The target was a bacterial AMMECR1 domain-containing protein: MAEKSEYLTEEEKKYLLQLARRSIVHFLKNHQMLEEEVENPRLKQKQGAFVTLKVNGELRGCIGYPLPYKPLYQTIIEMAVAAATEDYRFPPLRPEELNDLRIEISVLTLPRKVNKPEEVVVGRHGIIVSKGFNKGLLLPQVPLEYGWDLETYLNHGCLKAGLPADEWRRGVNLEVFEAQVFSEEEAD

The starting design was a 66-residue minibinder: SREELIEELAEIWREMYGFNFFSGDDPEGDELIMAALIARELRNDYGFSDEEAEELAEEIVERIKQ

Structure prediction before any mutation:
Amino acid sequence: MAEKSEYLTEEEKKYLLQLARRSIVHFLKNHQMLEEEVENPRLKQKQGAFVTLKVNGELRGCIGYPLPYKPLYQTIIEMAVAAATEDYRFPPLRPEELNDLRIEISVLTLPRKVNKPEEVVVGRHGIIVSKGFNKGLLLPQVPLEYGWDLETYLNHGCLKAGLPADEWRRGVNLEVFEAQVFSEEEAD
Amino acid sequence: SREELIEELAEIWREMYGFNFFSGDDPEGDELIMAALIARELRNDYGFSDEEAEELAEEIVERIKQ
């Protein structure tokens, strides 16, 4: 019947992880972007996504599109390579690191407007704060990483948007989204 | 045209200006990554050389900030 779920199936997750890895390997070998066609219409939907690379359990790169800009499968191809080669915090990934590389993908749901700040669930929701031309986004894992409560999270959302920290008390446009996070299986 | 392309991409990318493009907590870093991603798009989707793509991406980012 109609597919109403915004969530990826286990098969789709596995495919995207493999696609990310193929994209990195292809680029390191050929210095060219992988050109791959997909038939699955779900993977052609535009969605924001981040690719996170870890080597021996440590962060090695993490880049993404925060909003739906390109079809999901193309976003994964591009962001996998960008995380491997364009994250200025790290040197470009070397082929010798591939055996110890683990890939994680975060796929963002479409944002929805909330009417009250209390609708934001810390640890579940990413937020987009906007007012006029001021816009900012925080990913759902951020408040967990820093141990922020809801008010602190909202304050930082406003600061990210270039607004006074307490502007959400006076009224801002507030949207929430979630991330579906999945990773390559760990080797023995 | 060159100016039409700059205006078109600036309009699109302005929607994401101020957002996270990487996991770091550094607004200047988000802008650098955004510029790099725009340059990648210019090379991959529009066929510009590395030098032209970097130059255009810089102009697009400046247009976004105006």
């Amino acid at each position: 019947m109609a597919e109403k779920s915004e969530y990826l199936t286990e098969e789709e997750k596995k495919y995207l992880l493999q696609l990310a890895r193929r994209s990195i390997v292809h680029f390191l070998k050929n210095h060219q972007m992988l050109e791959e066609e997909v038939e699955n219409p779900r993977l052609k939907q535009k969605q924001g996504a981040f690719v996170t690379l870890k080597v021996n359990g440590e962060l090695r790169g993490c880049i993404g599109y925060p909003l739906p800009y390109k079809p999901l499968y193309q976003t994964i191809i591009e962001m996998a390579v960008a995380a491997a080669t364009e994250d200025y915090r790290f040197p470009p990934l070397r082929p010798e690191e591939l055996n110890d590389l683990r890939i994680e993908i975060s796929v963002l749901t479409l944002p929805r407007k909330v009417n009250k700040p209390e609708e934001v669930v810390v640890g579940r929701h990413g937020i987009i704060v906007s007012k006029g031309f001021n816009k900012g986004l925080l990913l759902p894992q951020v408040p967990l990483e820093y141990g922020w409560d809801l008010e602190t999270y909202l304050n930082h959302g406003c600061l990210k948007a270039g607004l006074p920290a307490d502007e959400w008390r006076r009224g801002v446009n507030l949207e929430v989204f979630e991330a579906q996070v999945f990773s390559e299986e760990e080797a023995d | 045209s060159r100016e039409e392309l700059i205006e078109e991409l600036a309009e699109i990318w302005r929607e994401m200006y101020g957002f996270n493009f990487f996991s770091g907590d550094d607004p200047e870093g988000d802008e650098l990554i955004m510029a790099a991603l725009i340059a990648r798009e210019l090379r991959n989707d529009y066929g510009f050389s590395d030098e032209e793509a970097e130059e255009l991406a810089e102009e697009i980012v400046e247009r976004i900030k105006q």

The binder met the site with two helices and the loop between them. Its first helix lay against target Tyr65, Pro66 and Tyr69, while the loop ran past target Leu137, Gly64, Cys62 and Arg89. Its second helix covered target Ile63, Met79 and Tyr88, with salt bridges to target Lys70, Glu86 and Lys160. Every structure and binding effect described here was computed rather than measured.

The first design changed binder aspartate 25 to glutamate, leucine 37 to phenylalanine and arginine 40 to leucine, and it ranked lower than the start. Binder Glu25 reached target Trp148 and His156, and the new ring added contacts with target Gly64 and Ala82. However, leucine could not replace the arginine's salt bridge to target Glu86, and the first helix lost some contacts. Those losses may have outweighed the additions.

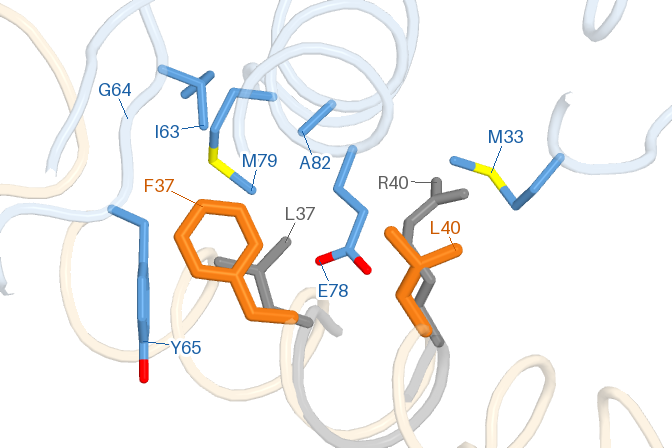
Leucine 37 to phenylalanine and arginine 40 to leucine near target Met33, Ile63, Tyr65 and Met79, with old side chains gray, new ones orange and target residues blue. Here and below, any dashes link polar atoms that lie close in one sampled model; a bond that most other predictions lack is treated as absent in the text.

Mutating glutamate 15 to aspartate, phenylalanine 21 to tyrosine and isoleucine 33 to valine gave a predicted loss against the start. Binder Tyr21 settled against target Phe50 and Leu139, giving up the backbone hydrogen bond to target Gly64, and binder Asp15 lacked the bond to target Lys135. The valine kept the isoleucine's partners, so the missing hydrogen bonds seemed the likelier cause.

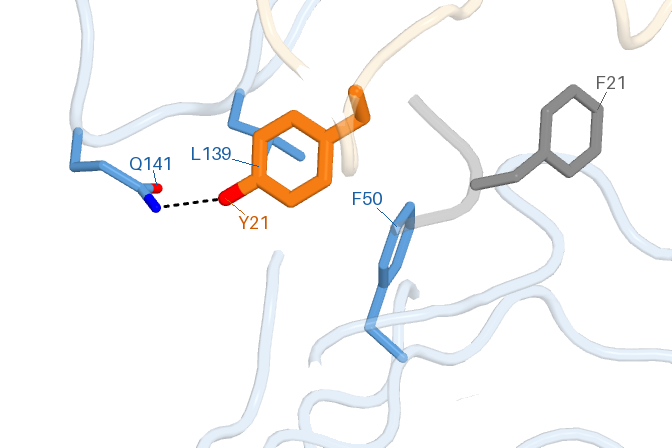
Phenylalanine 21 to tyrosine beside target Phe50, Leu139 and Gln141, with the old binder overlaid on the new pose.

Glycine 18 to isoleucine with aspartate 26 to glycine was predicted to be strongly deleterious relative to the start. The isoleucine leaned on target Lys135, but binder Glu15 lost its hydrogen bond to that lysine, and removing the aspartate cost one to target Tyr88. Relocating a glycine may also have changed which shapes the loop could adopt.

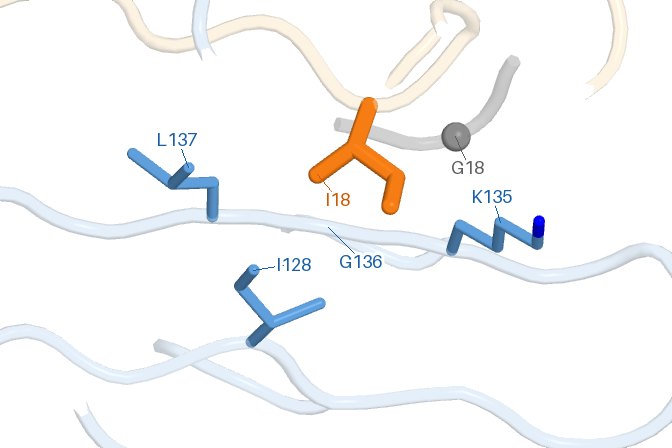
Glycine 18 to isoleucine near target Lys135, Gly136 and Leu137, with the old binder overlaid on the new pose.

With asparagine 20 to tryptophan and glycine 24 to glutamate, the next design ranked below the start. Both original residues had only grazed the target, and their larger replacements merely brushed target Lys160. Binder Trp13 also slipped off target Tyr69, but otherwise the contacts explained little.

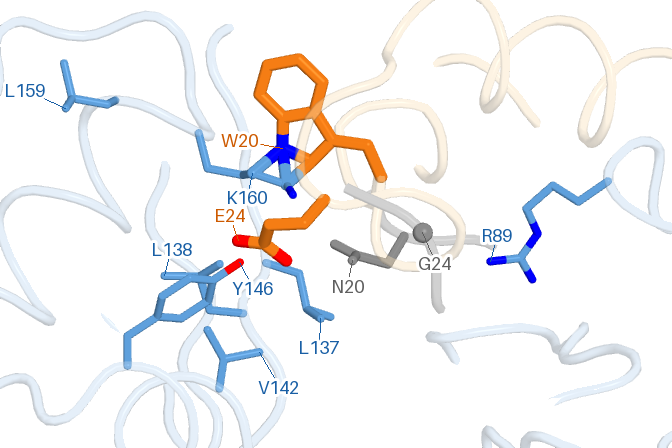
Asparagine 20 to tryptophan and glycine 24 to glutamate, with target Arg89, Leu137 and Lys160.

Changing phenylalanine 21 to proline, phenylalanine 22 to lysine and asparagine 44 to methionine was predicted to be damaging to the starting design. The binder shifted, and its Lys22 paired with target Glu104 and Glu145 while approaching the like-charged target Lys54. Binder Met44 met target Met33 and Glu78. The backbone bond to target Gly64 disappeared, which may have mattered more than the new salt bridges.

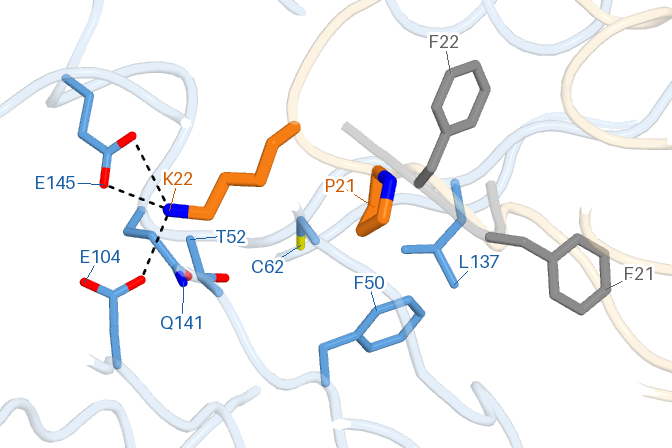
Phenylalanine 22 to lysine and phenylalanine 21 to proline among target Phe50, Cys62, Glu104 and Glu145, with the old binder overlaid on the new pose.

Aspartate 25 to glutamate, aspartate 26 to asparagine and leucine 37 to phenylalanine together ranked far below the start. Originally, binder Asp26 had bonded to target Tyr88, and binder Leu37 had nestled among target Ile63, Tyr65 and Met79. The mutant could not be placed reliably on the target, so no contact could be blamed.

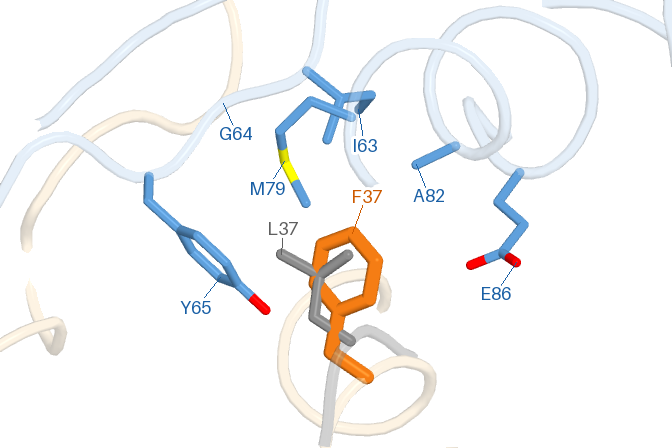
Leucine 37 to phenylalanine, with target Ile63, Tyr65, Met79 and Ala82.

Methionine 16 to lysine plus phenylalanine 22 to methionine produced a large predicted loss, leaving the start as the best design so far. This model also gave no trustworthy arrangement. Binder Met16 had rested on target Pro66, Leu67 and Tyr69, a largely nonpolar patch that might suit a charge poorly, although removing the ring beside target Tyr88 and Arg89 could also have contributed.

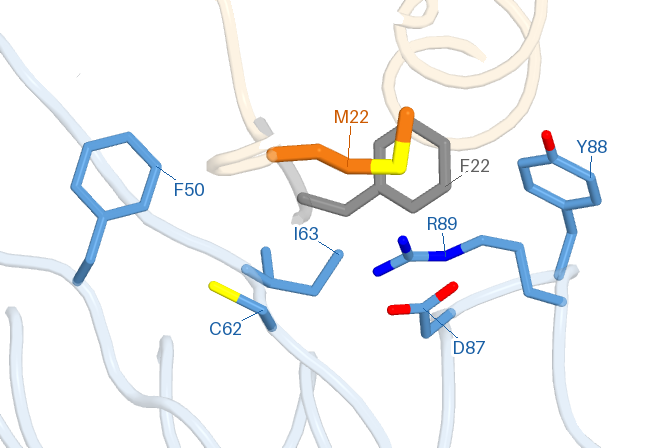
Phenylalanine 22 to methionine, with target Cys62, Tyr88 and Arg89.

The next design combined tryptophan 13 to tyrosine, asparagine 20 to phenylalanine and phenylalanine 21 to serine, and it ranked higher than the start. As the binder shifted, the backbone bond to target Gly64 passed from binder position 21 to Phe20, which also lay against target Tyr65. Binder Tyr13 kept the tryptophan's partners and added a hydrogen bond to that same tyrosine. Binder Ser21 bonded to target Arg89 and the backbone of target Cys62. The loop plausibly fitted better in this register, though no mutation was tested alone. All three were carried forward.

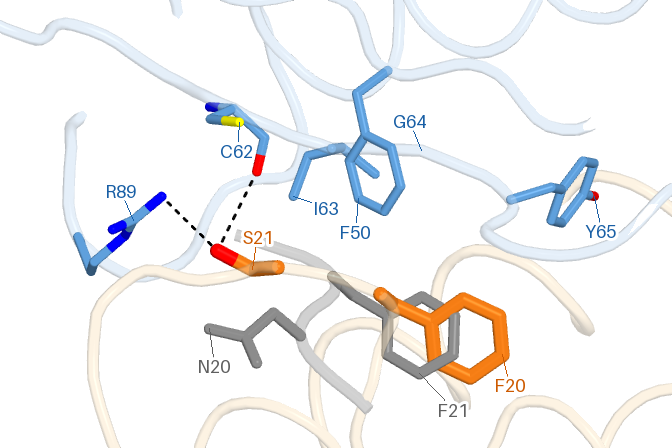
Asparagine 20 to phenylalanine and phenylalanine 21 to serine near target Cys62, Gly64, Tyr65 and Arg89, with the old binder overlaid on the new pose.

On that background, arginine 14 to lysine, phenylalanine 19 to glycine and phenylalanine 22 to aspartate were predicted to be highly damaging. Binder position 14 had no stable partner before or after. Binder Phe19 had covered target Pro66 and Lys135 through Leu137, and binder Phe22 had touched target Phe50 and Leu139. Neither replacement found a firm contact, and the binder moved, its Phe20 leaving target Gly64 and Tyr65. Losing both rings probably left this loop poorly anchored.

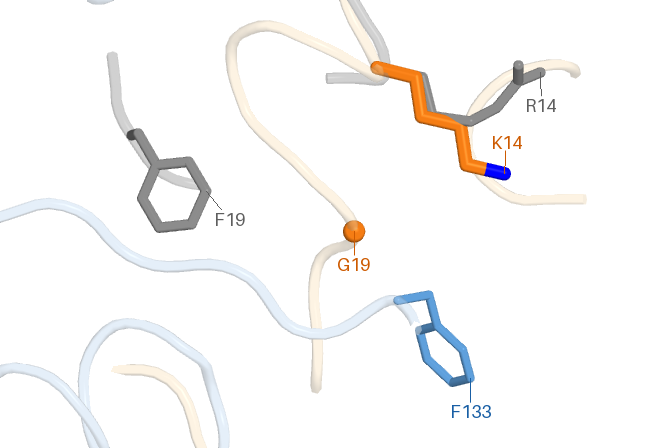
Phenylalanine 19 to glycine and arginine 14 to lysine, with target Phe133 and the old binder overlaid on the new pose.

Phenylalanine 22 to aspartate with serine 23 to alanine was predicted to be neutral against the best design so far and was not kept. The serine's hydrogen bond to target Arg89 went, as did the ring's contacts, but binder Asp22 formed a salt bridge with that arginine and touched target Cys62. The exchange apparently came out even.

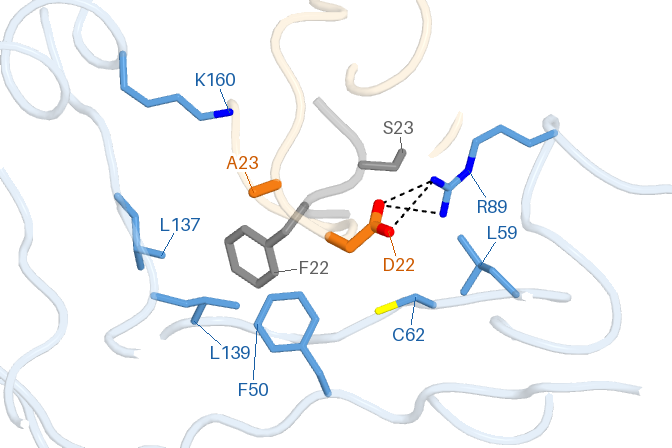
Phenylalanine 22 to aspartate and serine 23 to alanine near target Phe50, Cys62, Arg89 and Lys160.

Mutating phenylalanine 19 to tryptophan and phenylalanine 22 to isoleucine was predicted to be tolerated, without displacing the best design so far. The tryptophan traded target Lys135 and Gly136 for Leu138 and Lys160 and bonded to the backbone of target Leu137. The isoleucine retained target Phe50 and Leu139 and added Cys62, suggesting that these spots accepted several hydrophobic shapes.

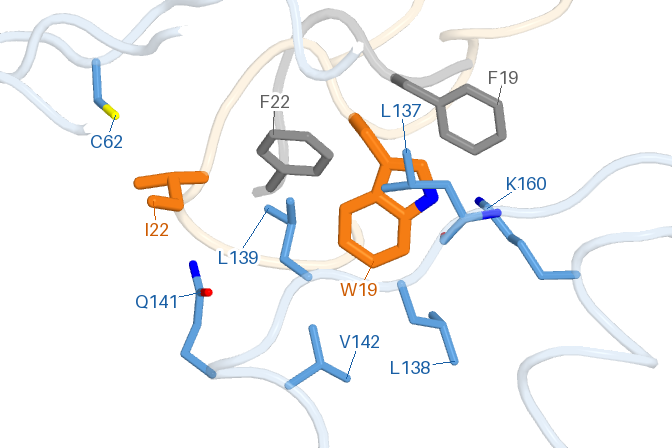
Phenylalanine 19 to tryptophan and phenylalanine 22 to isoleucine among target Cys62, Leu137, Leu139 and Lys160.

Serine 23 to alanine with glycine 24 to leucine gave a predicted gain over the best design so far. Binder Ala23 still bonded to target Arg89, now through its backbone. Where glycine had hardly reached the target, binder Leu24 lay against target Tyr88 and Arg89 and made a backbone hydrogen bond to target Lys160. The added burial offered a plausible reason, and both mutations were kept.

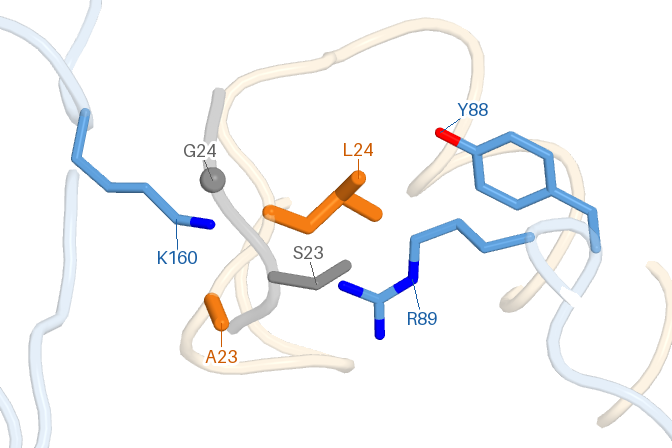
Serine 23 to alanine and glycine 24 to leucine beside target Tyr88, Arg89 and Lys160.

A design with phenylalanine 20 to methionine, serine 21 to phenylalanine and asparagine 44 to aspartate ranked far lower than that new best. Binder positions 20 and 44 kept their contacts. Binder Phe21, however, gave up the serine's hydrogen bonds and took over the contacts that binder Leu24 had made with target Tyr88 and Lys160. The bulky ring may have displaced its neighbors in the loop.

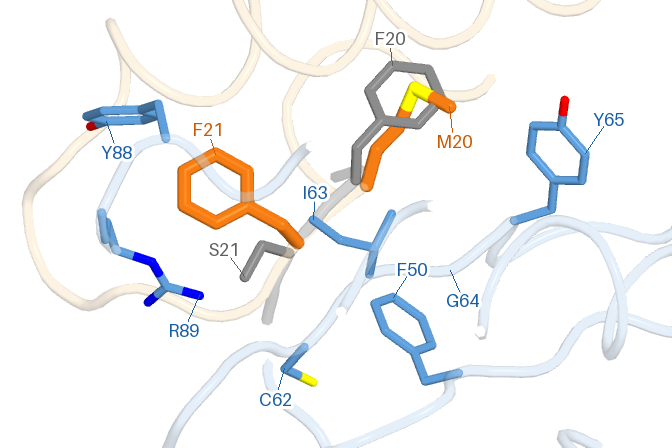
Phenylalanine 20 to methionine and serine 21 to phenylalanine near target Gly64, Tyr65, Tyr88 and Arg89.

Glutamate 41 to threonine, asparagine 44 to histidine and aspartate 45 to asparagine were predicted to be severely deleterious to the best design so far. The histidine gained contact with target Met33, but the glutamate's hydrogen bond to target Tyr69 and the aspartate's salt bridge to target Lys70 both vanished. These acids probably helped secure that end of the helix.

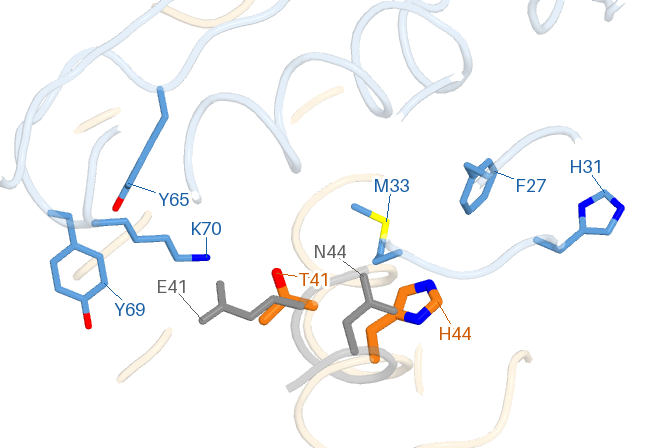
Glutamate 41 to threonine and asparagine 44 to histidine, with target Met33, Tyr69 and Lys70.

Phenylalanine 19 to tyrosine and arginine 40 to tyrosine brought a large predicted loss against the same design. Both tyrosines touched more of the target than their predecessors. Yet binder position 40 lost its salt bridge to target Glu86 and hydrogen bond to target Thr85, and binder Phe20 lost its backbone bond to target Gly64. Broader contact apparently did not compensate for those polar pairings.

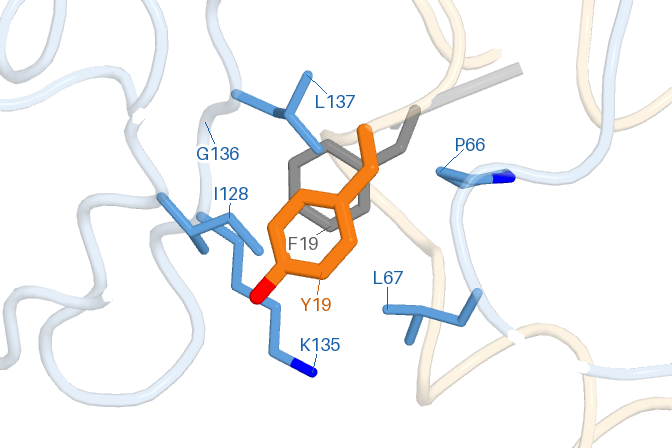
Phenylalanine 19 to tyrosine among target Pro66, Leu67, Ile128 and Leu137.

Arginine 14 to lysine, phenylalanine 19 to glycine and phenylalanine 22 to aspartate, applied to the best design so far, were predicted to be advantageous and were kept. Binder Lys14 had no stable partner and Gly19 only skimmed the target, but binder Gly18 gained a backbone bond to target Leu137. Binder Asp22 formed a salt bridge with target Arg89, which lost its bonds to binder Ser21 and Ala23. The same mutations had ranked far lower before binder Ala23 and Leu24 were present. Perhaps that pair steadied the loop enough to make the two rings dispensable.

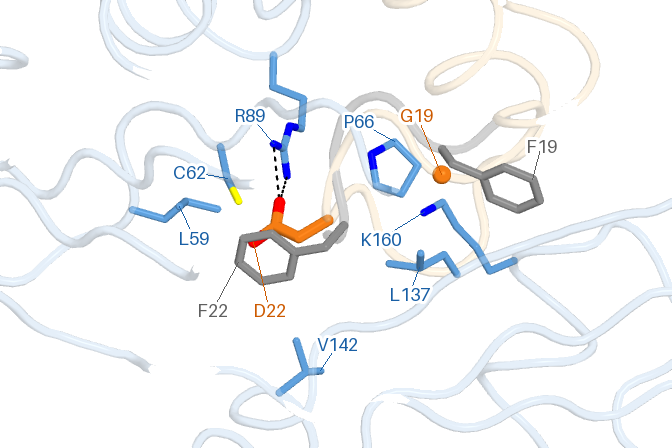
Phenylalanine 22 to aspartate and phenylalanine 19 to glycine near target Cys62, Pro66, Arg89 and Leu137.

That design was the best overall, ranking far above the start with a confidently predicted interface: SREELIEELAEIYKEMYGGFSDALDDPEGDELIMAALIARELRNDYGFSDEEAEELAEEIVERIKQ

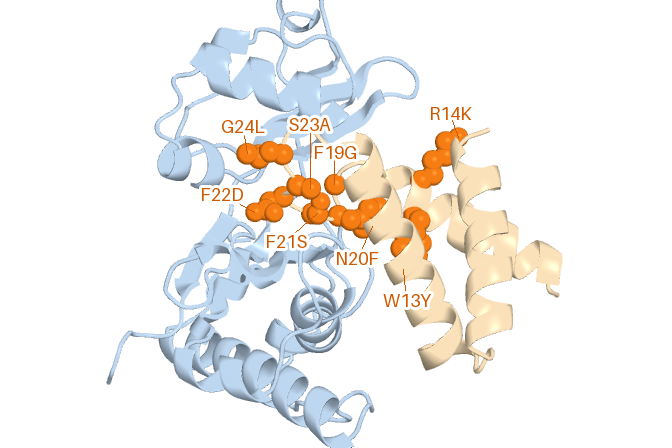
The whole final complex, with the target pale blue, the binder pale orange and side chains that differ from the start as orange spheres.

Overall, the predictions favored a binder loop whose backbone paired with target Gly64 and Leu137. Around target Tyr65 and Tyr69, they favored aromatic or nonpolar side chains, supplied by binder Ile12, Tyr13, Met16 and Phe20. The preferred loop also had a small residue at 21, an acid at 22 facing target Arg89, and alanine and leucine at 23 and 24, the leucine ending up against target Tyr146 and Trp148. On the second helix, binder Ile33 and Leu37 covered target Ile63 amid complementary charges: binder Asp30 for target Lys160, binder Arg40 and Arg43 for target Glu86, and binder Glu41 and Asp45 for target Lys70.

Because mutations came in groups, the warnings about single positions remained inferences. The predictions disfavored designs that replaced binder Asp26, Arg40 or the acids at 41 and 45, or that introduced lysine at 16, phenylalanine at 37, or a ring at 21. They favored replacing the binder's phenylalanines at 19 and 22 with glycine and aspartate only once Ala23 and Leu24 were in place.